Mutations in a minibinder against an SRPBCC family protein

The target is an SRPBCC family protein from Micrococcaceae.

Target sequence: MGTAAKNDENTAYQASEHISLPVQRVWALLTDFTAAPLWLTGVTEMHADAPLGLGVELEVRMGEHMRTYTLAGFAPERELVISTGDGDVHTIYEYQLSPDAGGTLLTLTVQVVISSQVPGDGWDIRRAVADAESSQLPAFKGYAELAP

Starting binder: SRREARRILRALRRIGRRLFPGYDPDDPDIDIELDSAEVERSGDDLWAKVEITYRARRRRTRYPLFLRGTPLDDDGDLEIRVLNIFLRGVEDLQ

The predicted pose of the binder on its target:
């Protein structure tokens, strides 16, 4: 853990939220993708057509727009990683769960991978992603703590 | 520019069903509209941040998209690839 280790240049956003539920429950809620529209603003449908695990595809609908994402990491009750692809620009959502003072600490790290072919001076892609995703964990907390 | 915007819109419509499964260019109640485009060229490629509106079944939904366009053999056409950078790409529609 040196000074150089505090920065990952792909990282666009990182935040943590304490959720007053056990890790097993937070994991169940986080991975119940059919309920994702209740807390992911703009998502109107989300599901997998196969049992969850590494490499499984998620179908995500945002109104009339459909996208397919991939589970790039799946460690029950510890880690969920969702990748938007592997092209010139893609985003990796990493959720880490750990026990915390009678509940769960949920940490979201959002990385935007950008190939050298992308013009760096014309866009601030990482800032746009950070702005879009900064409300995600508070929304999940509200949803999780009210879910039956 | 207007020329670049027209090329982008034409390309978006050409892949419209891949973006929006219900897209039908022959249905007057369905359309893809290009609201804005910030374009930058890098080598032979055109890179753009766009705002589009998808209109279907009396609903209008705005989508921010990032895309890469490469020239096809026809000067008027682009092959476009939408850059898949948001888990939830729709933020600004009321």
């Amino acid at each position: 853990m040196g000074t150089a280790a505090k920065n990952d240049e792909n990282t666009a956003y990182q935040a943590s939220e304490h959720i007053s539920l056990p890790v097993q429950r937070v994991w169940a809620l986080l991975t119940d993708f059919t309920a994702a529209p209740l807390w992911l603003t703009g998502v109107t449908e989300m599901h997998a057509d196969a049992p969850l695990g590494l490499g499984v595809e998620l179908e995500v609908r945002m109104g009339e727009h459909m996208r397919t994402y991939t589970l790039a990491g799946f460690a029950p009750e510890r880690e969920l990683v969702i990748s938007t692809g592997d092209g010139d620009v893609h985003t990796i959502y990493e959720y880490q769960l750990s026990p915390d003072a009678g509940g769960t600490l949920l940490t979201l790290t959002v990385q935007v991978v950008i190939s050298s072919q992308v013009p760096g001076d014309g866009w601030d892609i990482r800032r746009a992603v950070a702005d879009a995703e900064s409300s995600q964990l508070p929304a999940f907390k509200g949803y999780a703590e009210l879910a039956p | 520019s207007r020329r670049e915007a027209r090329r982008i819109l034409r390309a978006l419509r050409r892949i419209g069903r891949r973006l929006f499964p219900g897209y039908d260019p022959d249905d007057p109640d369905i359309d893809i509209e290009l609201d804005s485009a910030e374009v930058e060229r890098s080598g032979d490629d055109l890179w753009a941040k766009v705002e589009i509106t998808y209109r279907a079944r009396r609903r209008r939904t705005r989508y921010p998209l990032f895309l890469r366009g490469t020239p096809l053999d026809d000067d008027g056409d682009l092959e476009i690839r939408v850059l898949n950078i948001f888990l939830r790409g729709v933020e600004d529609l009321q």

All structures here are computed, and each mutation's effect is inferred from the predicted interface rather than measured.

1. F86N replaces a ring on the binder's fourth strand that lies against the target's helical Ala128, Val129 and Ala132. The mutant ranks about level with the start, which remains the running best. The binder repositions, and Asn86 touches target Ala132 and Glu133. Gains elsewhere, including a salt bridge to target Asp88, may offset the lost ring.

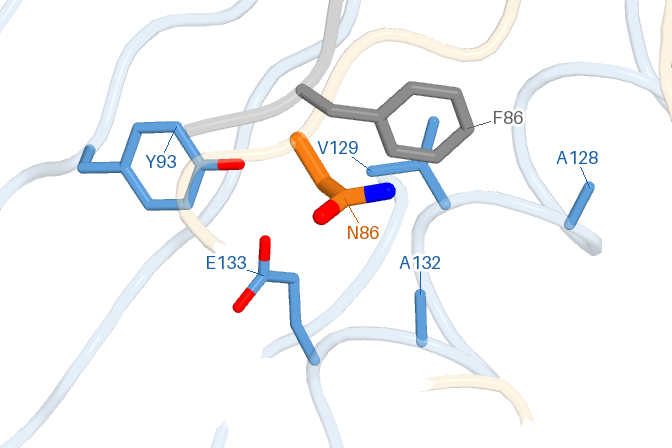
F86N beside target Ala128, Val129, Ala132 and Glu133, with the old side chain gray, the new one orange and target residues blue. Dashes in these pictures mark polar contacts in a single prediction; only those that persist from model to model count as bonds in the text.

2. T61R changes a third-strand threonine that has no lasting contact with the target. The mutant ranks better and becomes the running best. Arg61 reaches a target loop, touching Gly63 and forming a salt bridge with Glu64. The long, positive side chain probably helps by reaching an acid that threonine cannot.

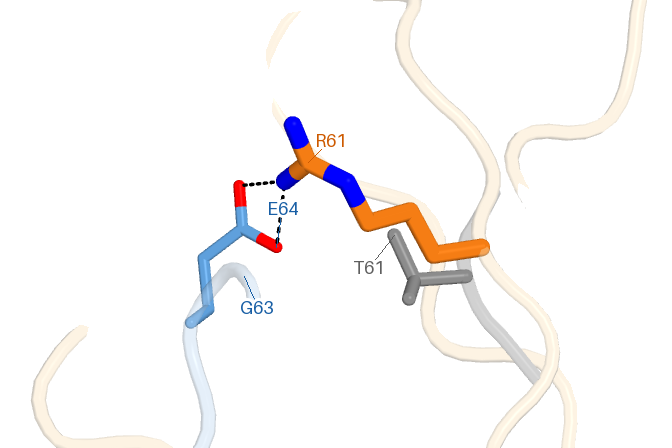
T61R with target Gly63 and Glu64.

3. L19H and W47V come together. Leu19, in the binder's helix, makes a backbone hydrogen bond to target His65, while Trp47, on the second strand, covers target Asp88, Val118, Pro119 and Trp123. By the model, this mutant is far less likely to bind, and it is dropped. No reliable binding arrangement emerges. Losing tryptophan's broad surface is a plausible cause, but the two effects cannot be separated.

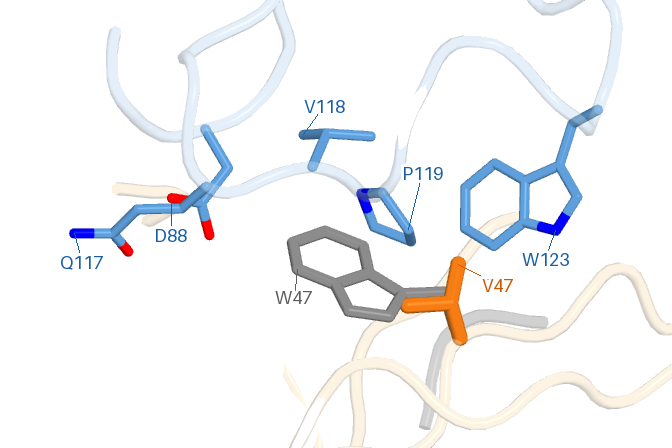
W47V, overlaid on the earlier design's pose, with target Asp88, Val118, Pro119 and Trp123.

4. S42R lengthens a first-strand serine that rests against target Pro119. The mutant ranks worse, so the running best stands. Arg42 keeps the proline contact and hydrogen-bonds to the backbone of target Gln117, but the binder moves, and its Leu19 and Phe20 let go of target His65. That distant loss may outweigh the local gain.

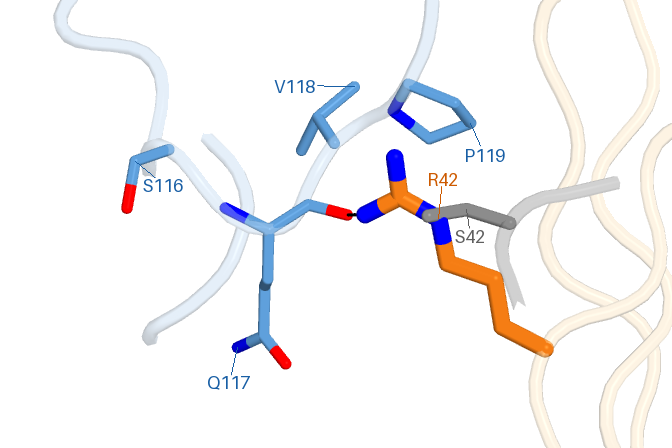
S42R with target Ser116, Gln117, Val118 and Pro119.

5. E40R reverses a charge on the binder's first strand, where Glu40 touches target Pro119 and Trp123. The mutation is expected to enhance affinity and joins T61R in the running best. Arg40 keeps both contacts and adds a salt bridge to target Asp121. The likely benefit is that an acid near another acid gives way to a complementary charge.

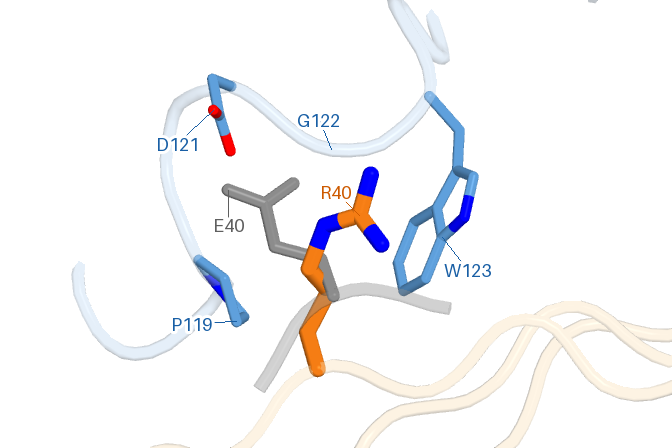
E40R with target Pro119, Asp121 and Trp123.

6. L19V is paired with F66N. Binder Leu19 meets target His65 and the backbone of Met66, and Phe66, on the third strand, leans on target Trp123. The pair ranks far worse and is discarded. The model cannot place this binder with confidence. Valine suits helices less well than leucine, and asparagine gives up a nonpolar ring, so either or both could be responsible.

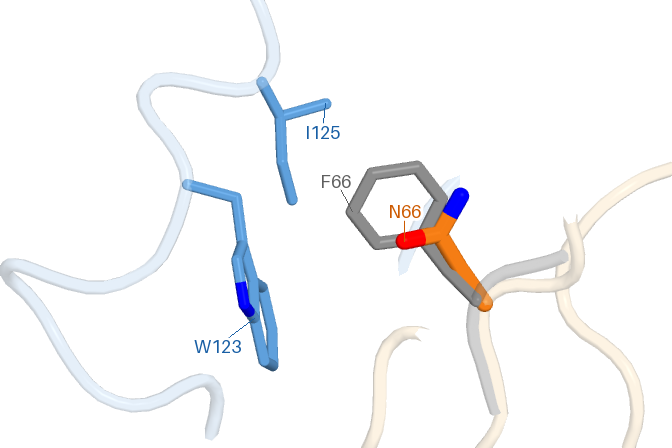
F66N, overlaid on the earlier design's pose, with target Trp123 and Ile125.

7. R81Q removes a positive charge from the fourth strand, at a residue with no persistent target contact. Predicted affinity falls, and Arg81 stays. Gln81 finds no partner either, while binder Trp47 loses target Asp88 and Gln117. Local contacts do not explain the result, though arginine may offer a looser attraction to the acidic surface around target Asp88.

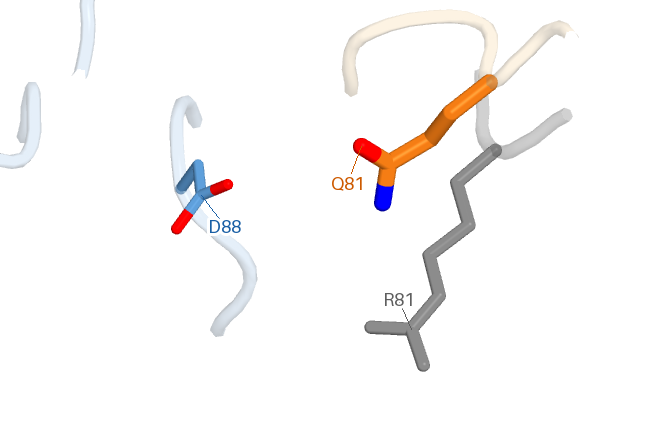
R81Q near target Asp88.

8. Y63E replaces a third-strand tyrosine that hydrogen-bonds to the backbone of target Glu64 and lies against His65. The mutant is far less likely to bind, by the model, and is set aside. The binder settles differently: its Glu63 touches target Ala132, and its Phe20 leaves target Glu64 and His65. Glutamate probably fits poorly because it lacks the ring and hydroxyl donor and brings negative charge toward an acidic loop.

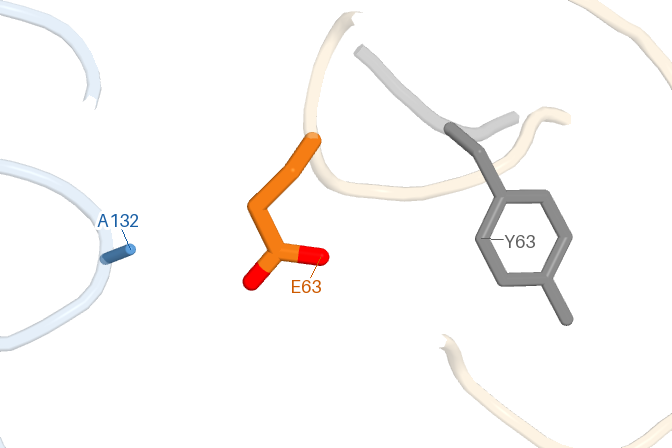
Y63E with target Ala132, the old binder overlaid on the new pose.

9. F66I swaps the binder ring that touches target Trp123 for a branched aliphatic side chain. The mutant ranks far worse, so Phe66 is retained. Ile66 still meets target Trp123 and adds Ile125, but binder Asn84 and Leu87 lose contacts elsewhere. Hydrophobicity alone seems insufficient here, and the flat shape of phenylalanine may matter.

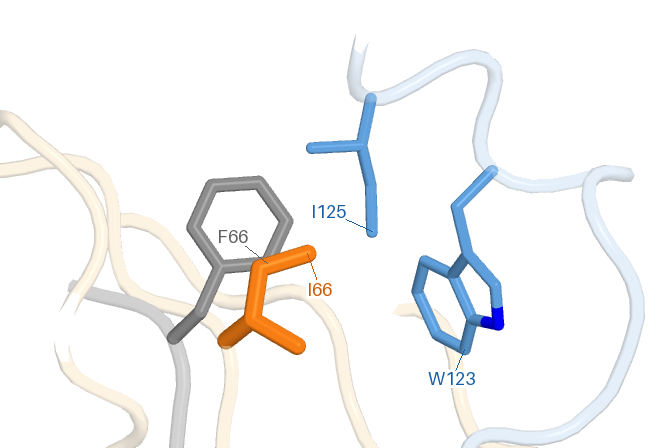
F66I with target Trp123 and Ile125.

10. I85S alters a fourth-strand isoleucine that touches target Val89 and Ile125 and makes a backbone hydrogen bond to Arg67. A large drop in affinity is predicted, and the mutation is not kept. Ser85 hydrogen-bonds to target Tyr69 and Thr91, while its neighbours Leu83 and Asn84 lose backbone bonds to the target. The new polar contacts apparently cannot replace nonpolar packing and the earlier strand alignment.

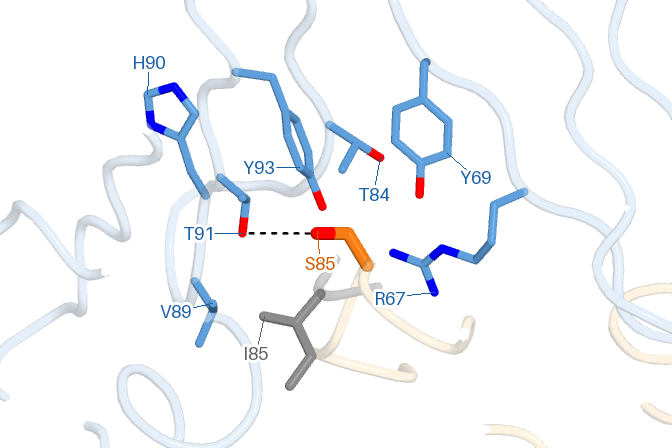
I85S with target Arg67, Tyr69, Thr84, Val89 and Thr91.

11. V82Q changes a fourth-strand valine that only grazes target Arg67. This mutant ranks far below the running best and is dropped. Gln82 holds no target residue, and the binder moves, breaking the salt bridge between its Arg61 and target Glu64. Valine favors strand structure, so its role may be to shape the binder.

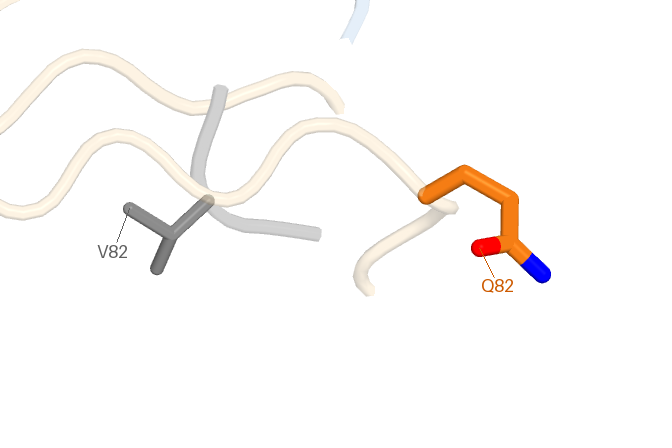
V82Q, with the old binder overlaid on the new pose and no target residue near enough to draw.

12. R88F replaces a fourth-strand arginine that forms a salt bridge with target Glu133 and hydrogen-bonds to the backbones of Thr41 and Ala132. The mutation is expected to reduce affinity and is left out. Phe88 lies against target Leu40, Ala132, Glu133 and Gln136. Its ring supplies surface but no charge or hydrogen-bond donor, which this partly polar site seems to prefer.

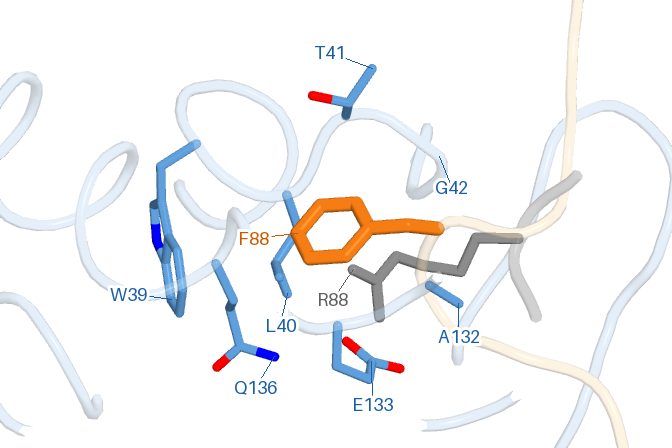
R88F with target Leu40, Thr41, Ala132, Glu133 and Gln136.

13. R68N shortens a third-strand arginine that forms a salt bridge with target Asp88 and a hydrogen bond with Gln117. By the model, binding becomes far less likely, and Arg68 stays. Asn68 reaches neither partner, the binder is displaced, and its Trp47 also loses target Asp88. Arginine's length and charge together probably anchor this region.

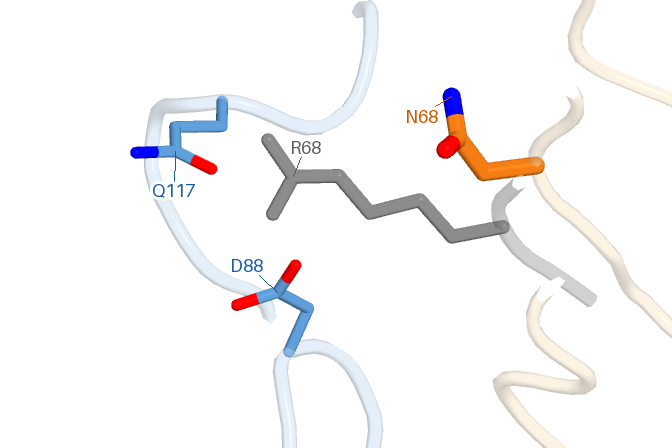
R68N with target Asp88 and Gln117.

14. P64L replaces a third-strand proline that makes no regular target contact. The mutant ranks better and takes over as the running best. Leu64 merely brushes target Ala128, but the binder adjusts: its Tyr63 gains hydrogen bonds to the backbones of target Met62 and His65, and its Phe66 meets target Asp124. Removing proline's backbone constraint may let these neighbours sit better.

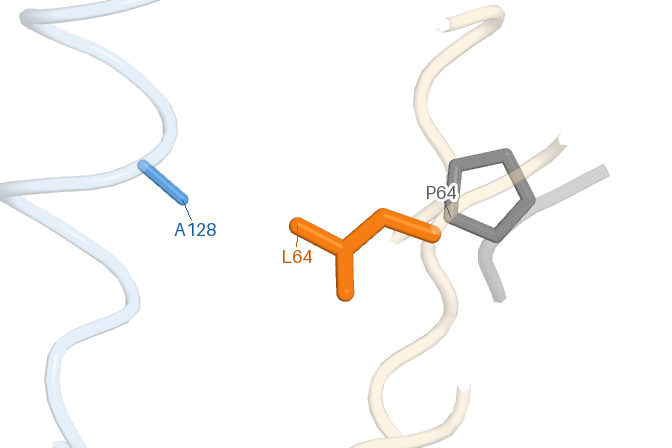
P64L with target Ala128.

15. S42R returns, now with V90S. Binder Ser42 lightly touches target Pro119, and Val90, on the fourth strand, has no stable target contact. The pair is expected to enhance affinity, and both enter the running best. Arg42 lies against target Pro119 and hydrogen-bonds to the backbones of Ser116 and Val118, while Ser90 stays out of contact. Those bonds could explain the gain, but S42R alone ranks worse in mutant 4. The difference may come from V90S or from the E40R and P64L now present.

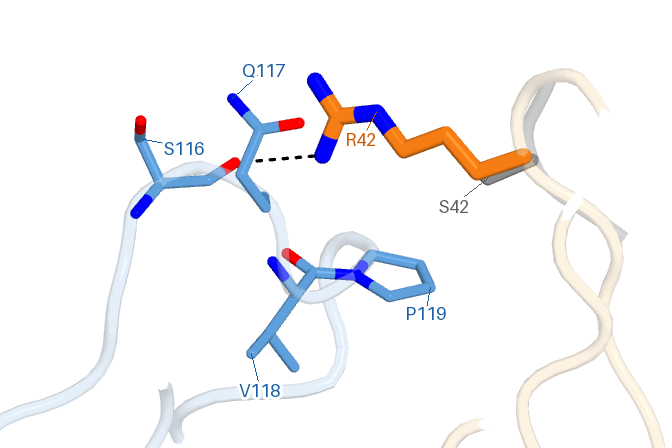
S42R with the target loop from Ser116 to Pro119.

16. L19F enlarges the helix residue whose backbone hydrogen-bonds to target His65. The mutant ranks worse, and Leu19 remains. Phe19 keeps the bond and adds packing against the histidine, so the contacts do not account for the decline. The larger ring may fit the binder itself less well.

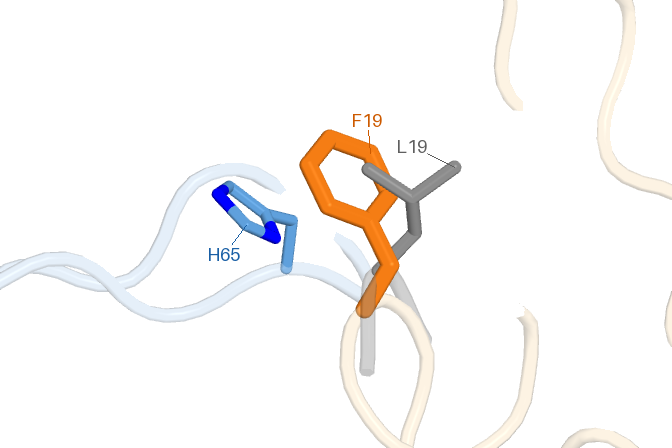
L19F with target His65.

17. L83G removes a fourth-strand side chain that rests on target Asp88 and Val89. The model makes this mutant far less likely to bind, and it is discarded. Gly83 forms a backbone hydrogen bond to target Arg67, but the leucine's packing is gone and binder Asn84 loses its own bond to that arginine. Glycine probably leaves a gap and loosens the strand.

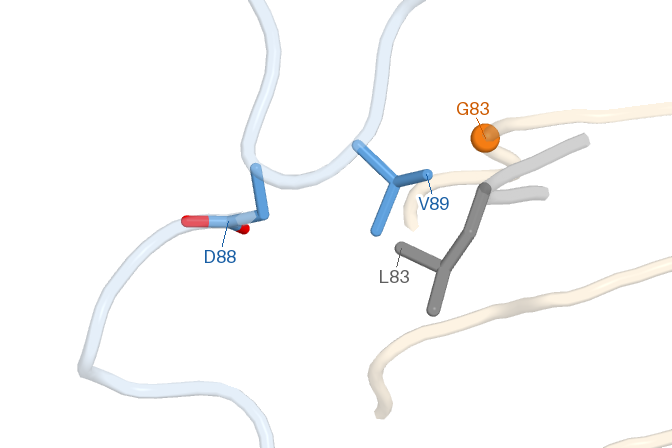
L83G with target Asp88 and Val89.

18. R59Y and N84K are made together. Arg59, on the third strand, forms a salt bridge with target Glu64, and Asn84, on the fourth, hydrogen-bonds to target Arg67. Predicted affinity is reduced, so neither is kept. Tyr59 touches and hydrogen-bonds to target Glu64, while Lys84 bonds to target Thr91. Losing the charge pair or placing lysine near the target's arginine could be the cost, but neither is tested alone.

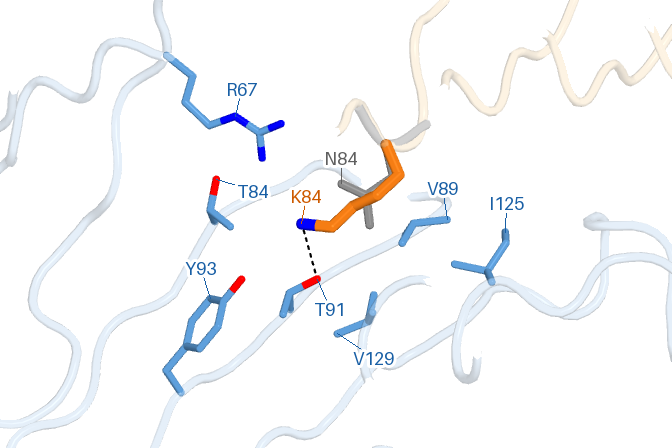
N84K with target Arg67, Thr84, Val89 and Thr91.

The overall best is mutant 15, which carries E40R, S42R, T61R, P64L and V90S. It ranks far better than the start, and its interface is predicted with confidence.

Final binder: SRREARRILRALRRIGRRLFPGYDPDDPDIDIELDSAEVRRRGDDLWAKVEITYRARRRRRRYLLFLRGTPLDDDGDLEIRVLNIFLRGSEDLQ

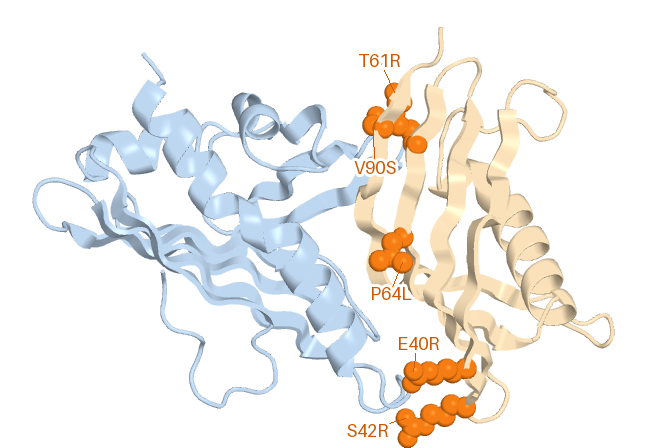
The final complex, with the target pale blue, the binder pale orange and side chains that differ from the start as orange spheres.

The predictions favor long, positive side chains facing this target's acids. Binder Arg59 and Arg61 pair with target Glu64, Arg68 and Arg81 with Asp88, and Lys49 with Asp124. Arginine is also favored at binder positions 40 and 88, although neither holds a steady contact in the final model. At 42 it hydrogen-bonds to a target loop, but any benefit depends on the surrounding sequence.

The model also favors binder rings and nonpolar side chains in specific places: Tyr63 against target Met62, Glu64 and His65, Phe66 on the helix at Asp124, Ile125 and Ala128, Leu83 on Val89, and Ile85 by His65 and Arg67. Binder Trp47 covers target Gln117 to Pro119, though it is never mutated alone. Binder position 86 tolerates asparagine, at least in the starting design.

Away from the main contacts, the predictions prefer leucine to proline at binder position 64, valine to glutamine at 82, and leucine to phenylalanine at 19. They argue against an acid at 63, isoleucine at 66, a short neutral residue at 68, and trading the nonpolar bulk at 83 or 85 for glycine or serine, even when new hydrogen bonds appear.